Substitutions in a nanobody directed at ribonuclease P protein component 1

The site considered here, on ribonuclease P protein component 1 from a Euryarchaeota archaeon, poses a mixed chemical problem. Acidic side chains, which are costly to strip of water, lie among aliphatic residues and beside a strand with exposed backbone groups. A binder must cover the nonpolar surface while finding partners for the polar groups it buries. All structures and changes in binding described here are computed, and none has been measured.

Target sequence: MSDIINLPWLSHEISITDSSDPGLIGISGKVINETRRTIEVRTRSSEIIIPKDIVTFTINSEREIVGSSVTQRPEDRIGRRYH

Starting nanobody (VHH) sequence: QVQLQESGGGLVQAGGSLRLSCAASGNISSIISTGWYRQAPGKERELVASISRSGSTKYADSVKGRFTISRDNAKNTVYLQMNSLKPEDTAVYYCAALTLERLGPGSPRLIVYYYWGQGTQVTVSS

The predicted pose of the binder on its target:
């Protein structure tokens, strides 16, 4: 069980809204993992590991996030919580 | 595996035209988009134009209206028609194919992977 499971994007819906590679636009699903440089998305048919720095995306259909601006580890991006 | 063979670069006067070609071979069915990137001396590599399997295109603002990307599916070849060339278009142009690759046999996990061509020099003289 990793700390990534408890981070704000994990298990939430993601949608790719823009990319330098138009083949990635429209990919959507649930965030199942995040690293410094990648987001893993479970779609209806597959689990796709996508580089953050080539996409713009939304979490839960909220404001667009430019992926190149969030190329840090999840714990460095958001505050840790202690239990 | 995917191999990309580029051609069509060269020296041209400002205002001129060139057409670059990128022929793909190997596991072509894994390609979800093909594009052209360029890198001038001392600068970072930047996207010029890209076309998806479905035909959707994307262009850098600096080339919009002057460059056109297209694909010939029968030849597995992507073209970049470059019109109204300017000296600032001088760079090495790289073809790149974006693929989804399985991490292992039978794995449901895919990773975005790029295959790159060798690069072709485009030089625009003033």
């Amino acid at each position: 069980m990793s700390d990534i499971i408890n981070l704000p994007w994990l298990s939430h819906e993601i949608s790719i809204t823009d990319s330098s590679d138009p083949g990635l636009i429209g990919i959507s699903g649930k965030v199942i993992n995040e690293t410094r440089r990648t987001i893993e998305v479970r779609t209806r048919s597959s689990e796709i590991i996508i580089p953050k720095d080539i996409v713009t995306f939304t979490i839960n259909s909220e404001r667009e996030i430019v992926g190149s601006s969030v190329t840090q580890r999840p714990e460095d991006r958001i505050g840790r919580r202690y239990h | 595996q995917v191999q990309l063979q580029e051609s069509g670069g060269g020296l041209v006067q400002a205002g001129g035209s060139l057409r670059l070609s990128c022929a793909a071979s190997g596991n072509i069915s894994s390609i979800i988009s093909t594009g052209w990137y360029r890198q001038a001396p001392g600068k970072e590599r930047e996207l010029v134009a890209s076309i998806s399997r479905s035909g959707s295109t994307k262009y850098a603002d600096s080339v919009k209206g002057r460059f056109t990307i297209s694909r010939d599916n029968a030849k597995n070849t992507v073209y970049l028609q470059m019109n109204s060339l300017k000296p600032e278009d001088t760079a090495v142009y790289y073809c790149a194919a974006l693929t989804l690759e399985r991490l292992g046999p039978g794995s449901p996990r895919l990773i975005v992977y790029y295959y790159w061509g060798q690069g072709t020099q485009v030089t625009v003289s003033s």

Numbering is sequential along each chain and follows no antibody scheme. In the starting model, CDR1, CDR2 and nearby framework residues meet the target's loop and short helix from Asp18 to Gly23. CDR3 pairs with the target strand at Glu47 and Ile49, and also reaches Asp21, Leu24 and Glu40. Each trial alters the current lead, initially the starting design, and is compared with it. All substitutions are in the binder.

1. Given I51T and P108T, the variant is expected to surpass the current lead in binding the target. In CDR2, residue 51 only grazes the target's Pro22, before and after. In CDR3, Thr108 keeps the backbone hydrogen bond that proline made with the target's Glu47 and adds one to its side chain. The binder's Ser33 and Ser50 gain hydrogen bonds to the target backbone, while Lys58 loses one. Neither substitution can be credited alone, and both are carried forward.

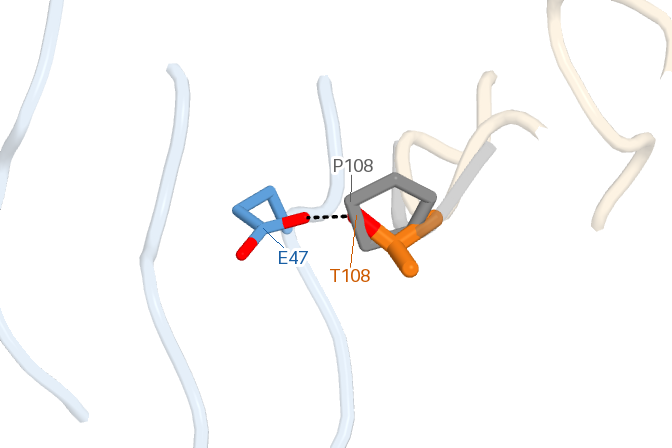
P108T beside the target's Glu47, with the old side chain in gray, the new one in orange and target residues in blue. In every panel, a dashed line is a polar contact in that particular model; only those that persist from model to model count as bonds in the text.

2. According to the prediction, the variant with L100P and V112A binds far worse than the current lead. In the lead, these CDR3 residues hold the target strand, Leu100 resting on Ile48 and Val112 touching Pro51 and bonding to the backbone of Ile49. The variant cannot be placed reliably on the target. Lost nonpolar surface or a loop distorted by proline could be responsible, and the pair is discarded.

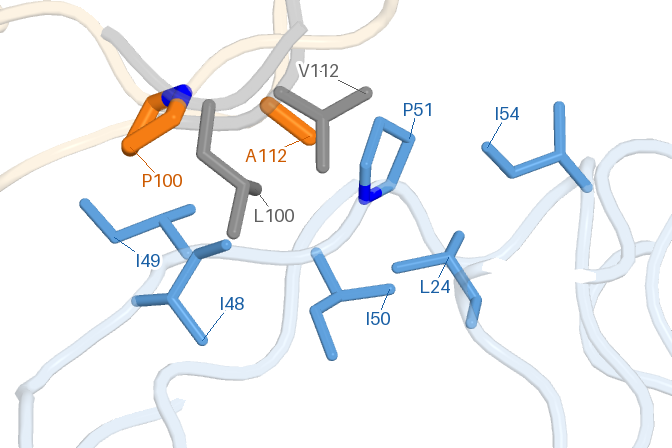
V112A and L100P, with the target's Leu24, Ile48, Ile49, Ile50, Pro51 and Ile54.

3. Introducing S56L into CDR2 increases the predicted affinity. Serine scarcely reaches the target's Pro22, whereas leucine lies against the target's Ile25. Joining these aliphatic side chains probably shields nonpolar surface from water, and the gain comes even though the binder's Val112 loses its backbone bond to Ile49. The variant becomes the current lead.

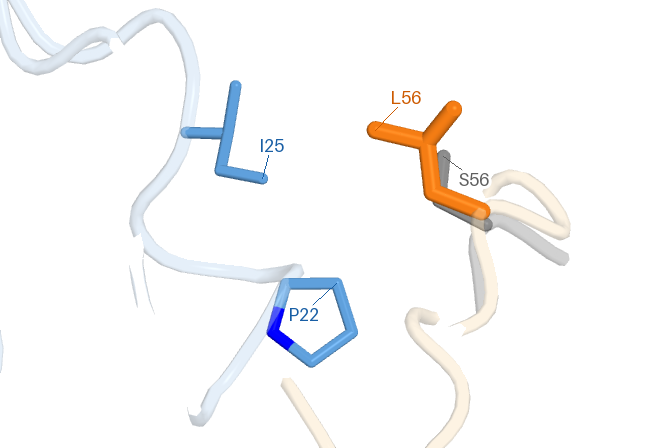
S56L, with the target's Pro22 and Ile25.

4. The modelled result of L110T in CDR3 is impaired binding. Leu110 covers the target's Ser46 and Ile48 while its backbone pairs with Glu47 and Ile49. Threonine preserves the pairing and adds a hydrogen bond to the Glu47 backbone, but gives up the side-chain packing. In this lead, the new bond apparently does not repay the lost contact with Ile48, and leucine stays.

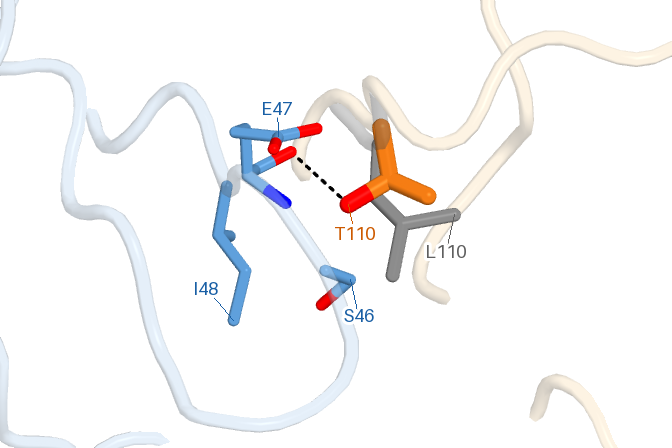
L110T, with the target's Ser46, Glu47 and Ile48.

5. With L98R and L103V, both in CDR3, predicted affinity is sharply down. Leu98 touches the target's Asp21 and Leu24. Arginine forms a salt bridge with Asp21 but leaves Leu24, and the binder's Tyr114 loses its hold on Asp21. Residue 103 remains at the fringe of the target's Ile49. Arginine displacing an established partner of the aspartate is a plausible cause, although the substitutions are not tested separately. Neither is kept.

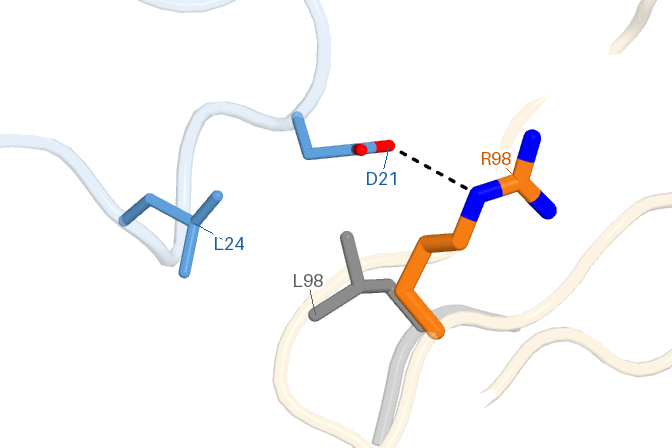
L98R, with the target's Asp21 and Leu24.

6. The variant carrying L56G and E101D looks, in the prediction, like a step backward. Glycine removes the CDR2 contact with the target's Ile25, while CDR3 residue 101 has no stable contact as either acid. New contacts from the binder's Val112 and Tyr114 do not compensate. The result agrees with the benefit of Leu56 in trial 3, though E101D may contribute, and the lead is retained.

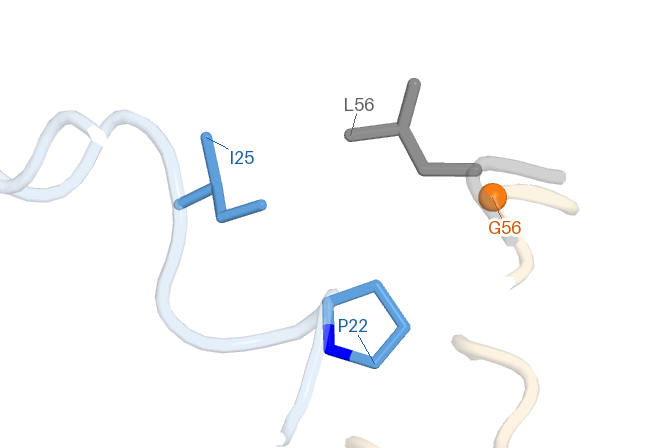
L56G, with the target's Pro22 and Ile25.

7. Given S52A in CDR2, the variant is expected to roughly equal the current lead in binding. Alanine sits against the target's Pro22 as serine does, which suggests that the hydroxyl adds little against this nonpolar ring. The binder's Ser33 and Ser50 lose contacts with Asp21 and Ser20 at no evident cost. Serine is retained.

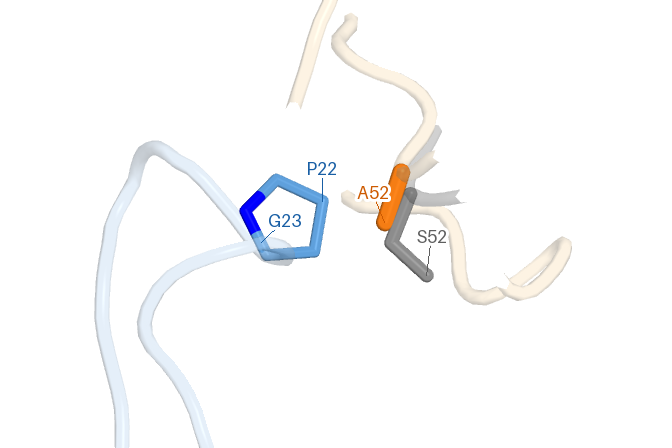
S52A, with the target's Pro22 and Gly23.

8. According to the prediction, the S33R variant binds far worse than the current lead. Ser33, in CDR1, fits against the target's Asp21 and hydrogen-bonds to the backbone of Gly23. With arginine, no dependable binding geometry emerges. Its charge might seem to suit the aspartate, but the long side chain probably cannot fit where serine does. The substitution is dropped.

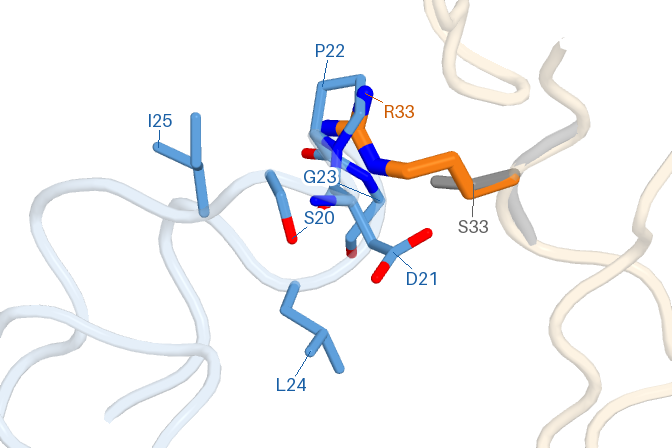
S33R laid onto the earlier design's pose, with the target's Ser20 through Ile25.

9. Introducing L100Q into CDR3 greatly decreases the predicted affinity. Leucine rests on the target's Ile48, whereas glutamine only brushes Ile27 and Ile48. Its amide finds no hydrogen-bonding partner in these hydrocarbon side chains, so it likely sacrifices hydrophobic contact for nothing. The binder's Ile32 also loses contact with Leu24, and the lead stands.

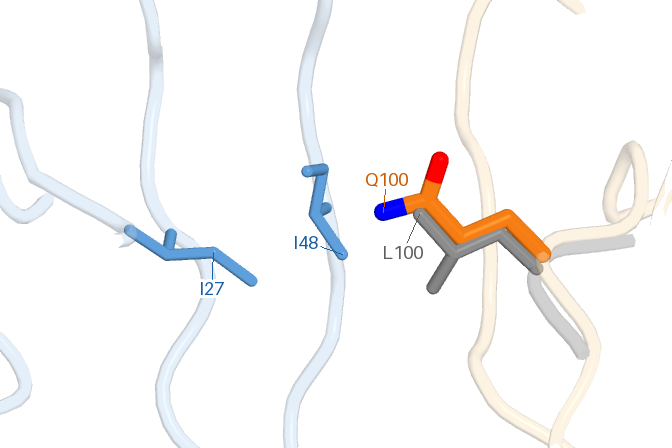
L100Q, with the target's Ile27 and Ile48.

10. The modelled result of I111G in CDR3 is essentially unaltered binding. Isoleucine lies against the target's Ile49, and glycine all but abandons that contact. Not every hydrophobic contact appears to matter equally, and this one seems dispensable. With no gain from the change, Ile111 remains.

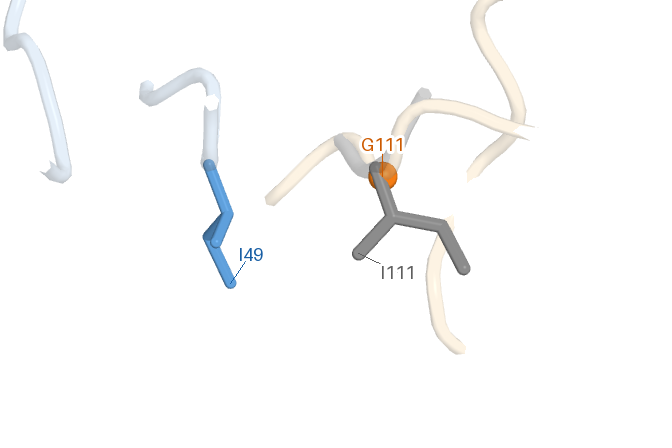
I111G, with the target's Ile49.

11. With Y114Q in CDR3, predicted affinity is far lower. Tyrosine both lies against the target's Asp21 and hydrogen-bonds to it, while glutamine makes only glancing contact with Asp21 and Ile54. The binder's Ile32 also loses Gly23 and Leu24, and new hydrogen bonds elsewhere do not rescue the variant. The rigid ring probably positions the hydroxyl in a way that a shorter, flexible amide cannot imitate. Tyrosine is kept.

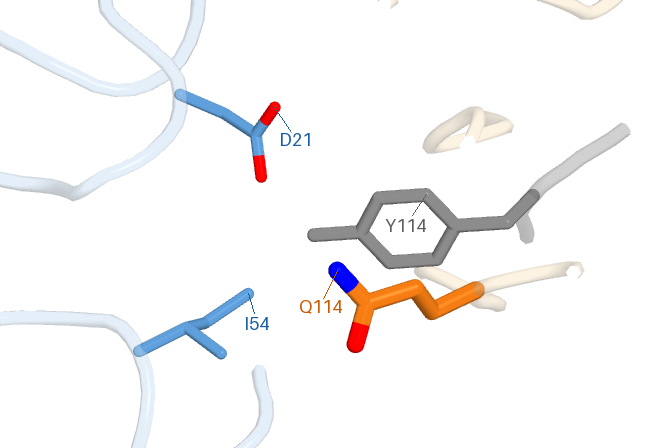
Y114Q, with the target's Asp21 and Ile54.

12. The V112M variant looks like a setback in predicted binding. In CDR3, valine touches the target's Pro51, and methionine extends to Leu24 and Ile54 as well, while the binder's Ser50 loses its bond to the Ser20 backbone. The wider contact does not explain the decline, though crowding or the cost of ordering a flexible side chain might. The lead is unchanged.

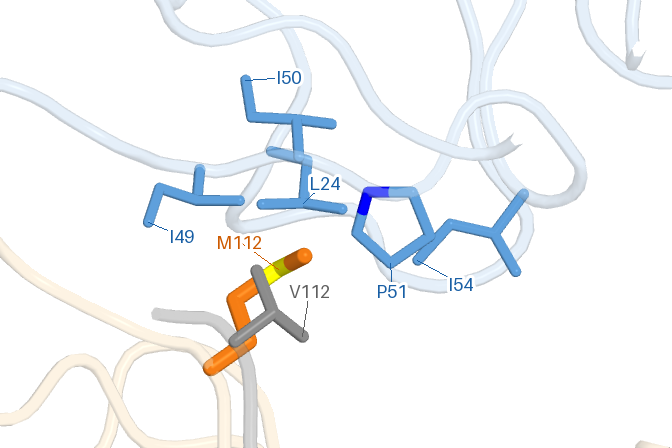
V112M, with the target's Leu24, Ile49, Ile50, Pro51 and Ile54.

13. Given S52N in CDR2, the variant is expected to fall short of the current lead in binding. Asparagine keeps the contact with the target's Pro22 and adds a hydrogen bond to its backbone. Nearby, the binder's Ile32 loses Leu24, and Ser33 exchanges its bond to Gly23 for one to Asp21. Since alanine is tolerated here, small size seems to matter more than hydrogen bonding. Serine stays.

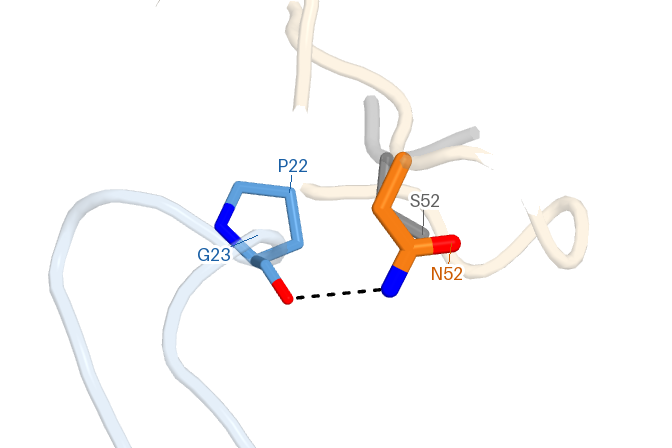
S52N, with the target's Pro22 and Gly23.

14. According to the prediction, the L100W variant binds far worse than the current lead. Tryptophan keeps this CDR3 position on the target's Ile48 and also covers Ile27, while the binder's Ser33 loses its contacts with Asp21 and Gly23. The bulky indole may shift how the nanobody sits. Taken with the glutamine result, this suggests a need for both nonpolar character and moderate size, and leucine is retained.

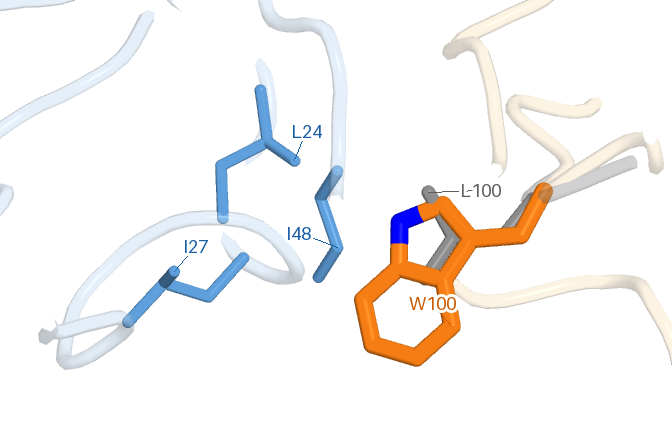
L100W, with the target's Leu24, Ile27 and Ile48.

15. Introducing T108I into CDR3 leaves the predicted affinity about the same. Isoleucine keeps the backbone bond with the target's Glu47 but replaces the side-chain hydrogen bond with packing, and the binder's Arg109 also settles against Glu47. The threonine hydroxyl thus seems inessential, which cautions against crediting it with the gain in trial 1. Thr108 remains.

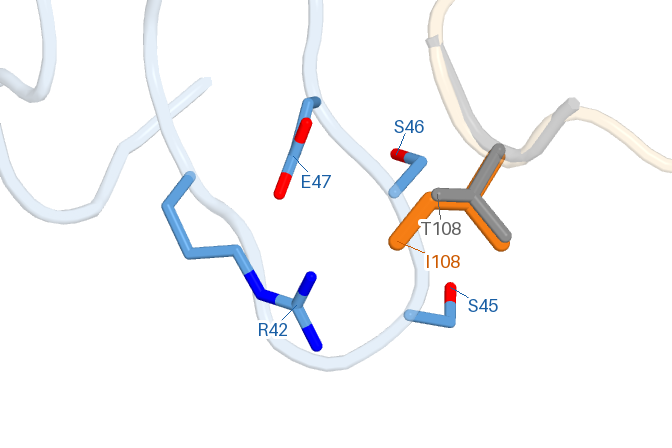
T108I, with the target's Arg42, Ser45, Ser46 and Glu47.

16. The modelled result of V112P in CDR3 is improved binding. Proline rests on the target's Pro51, as valine does. It has no backbone amide hydrogen to donate, but the lead already lacks the bond from this position to Ile49. The binder's Lys58 regains its bond to the Ser19 backbone, while Ile32 and Ser33 shift as they do in several unfavorable variants. The contacts therefore give no clear explanation, although the compact ring may stiffen the loop in a suitable shape. The variant becomes the current lead.

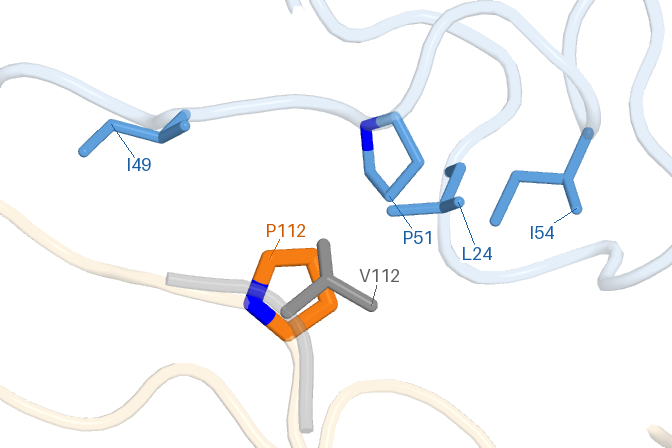
V112P, with the target's Leu24, Ile49, Pro51 and Ile54.

17. With L110T, now in the Pro112 background, predicted affinity is about level. Threonine again preserves CDR3 pairing with the target's Glu47 and Ile49 and adds a bond to the Glu47 backbone. In this lead, however, Leu110 lies against Ser46 and no longer against Ile48, so there may be less to lose than in trial 4. Leucine is kept.

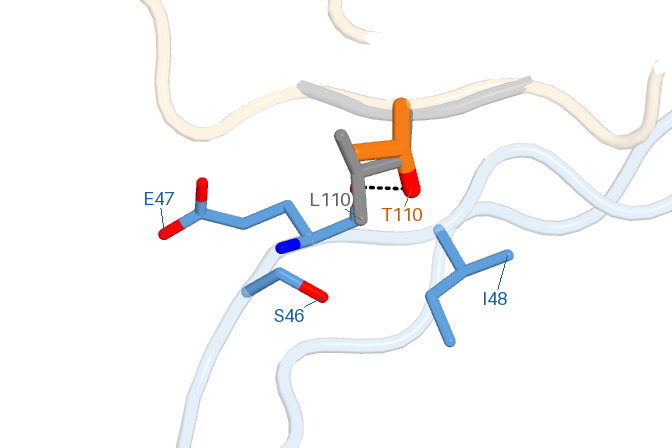
L110T, with the target's Ser46, Glu47 and Ile48.

The best design overall is that of trial 16, which carries I51T, S56L, P108T and V112P. It is predicted to bind far better than the starting nanobody, and its interface is modelled with confidence.

Final sequence: QVQLQESGGGLVQAGGSLRLSCAASGNISSIISTGWYRQAPGKERELVASTSRSGLTKYADSVKGRFTISRDNAKNTVYLQMNSLKPEDTAVYYCAALTLERLGPGSTRLIPYYYWGQGTQVTVSS

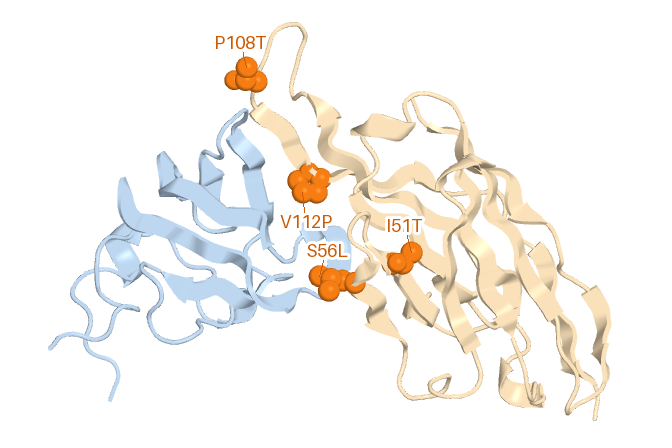
The whole final complex, with the target in pale blue, the binder in pale orange and side chains that differ from the start as orange spheres.

The predictions favor a binder that engages both the target's Asp18 to Ile25 segment and its Glu47 to Pro51 strand. On the first, they favor tyrosine at binder position 114 and a small serine at 33 as partners for Asp21, serine or alanine at 52 against Pro22, and leucine at 56 against Ile25. Leu98 on Leu24 is probably worth keeping, though its replacement is tested only in a pair. On the strand, they favor leucine at 100 against Ile48 and proline at 112 against Pro51. Positions 108 and 110 supply backbone pairing, with threonine or isoleucine acceptable at 108 and leucine the safer choice at 110, while the side chain at 111 matters little. The salt bridges from the binder's Lys58 and Arg109 to Asp18 and Glu40 are present in the final model but untested.

The predictions disfavor arginine crowded against Asp21, glutamine in place of Leu100 or Tyr114, and larger side chains at 52, 100 and 112. On this target, an added hydrogen bond or a wider contact appears useful only when the side chain also fits the space available.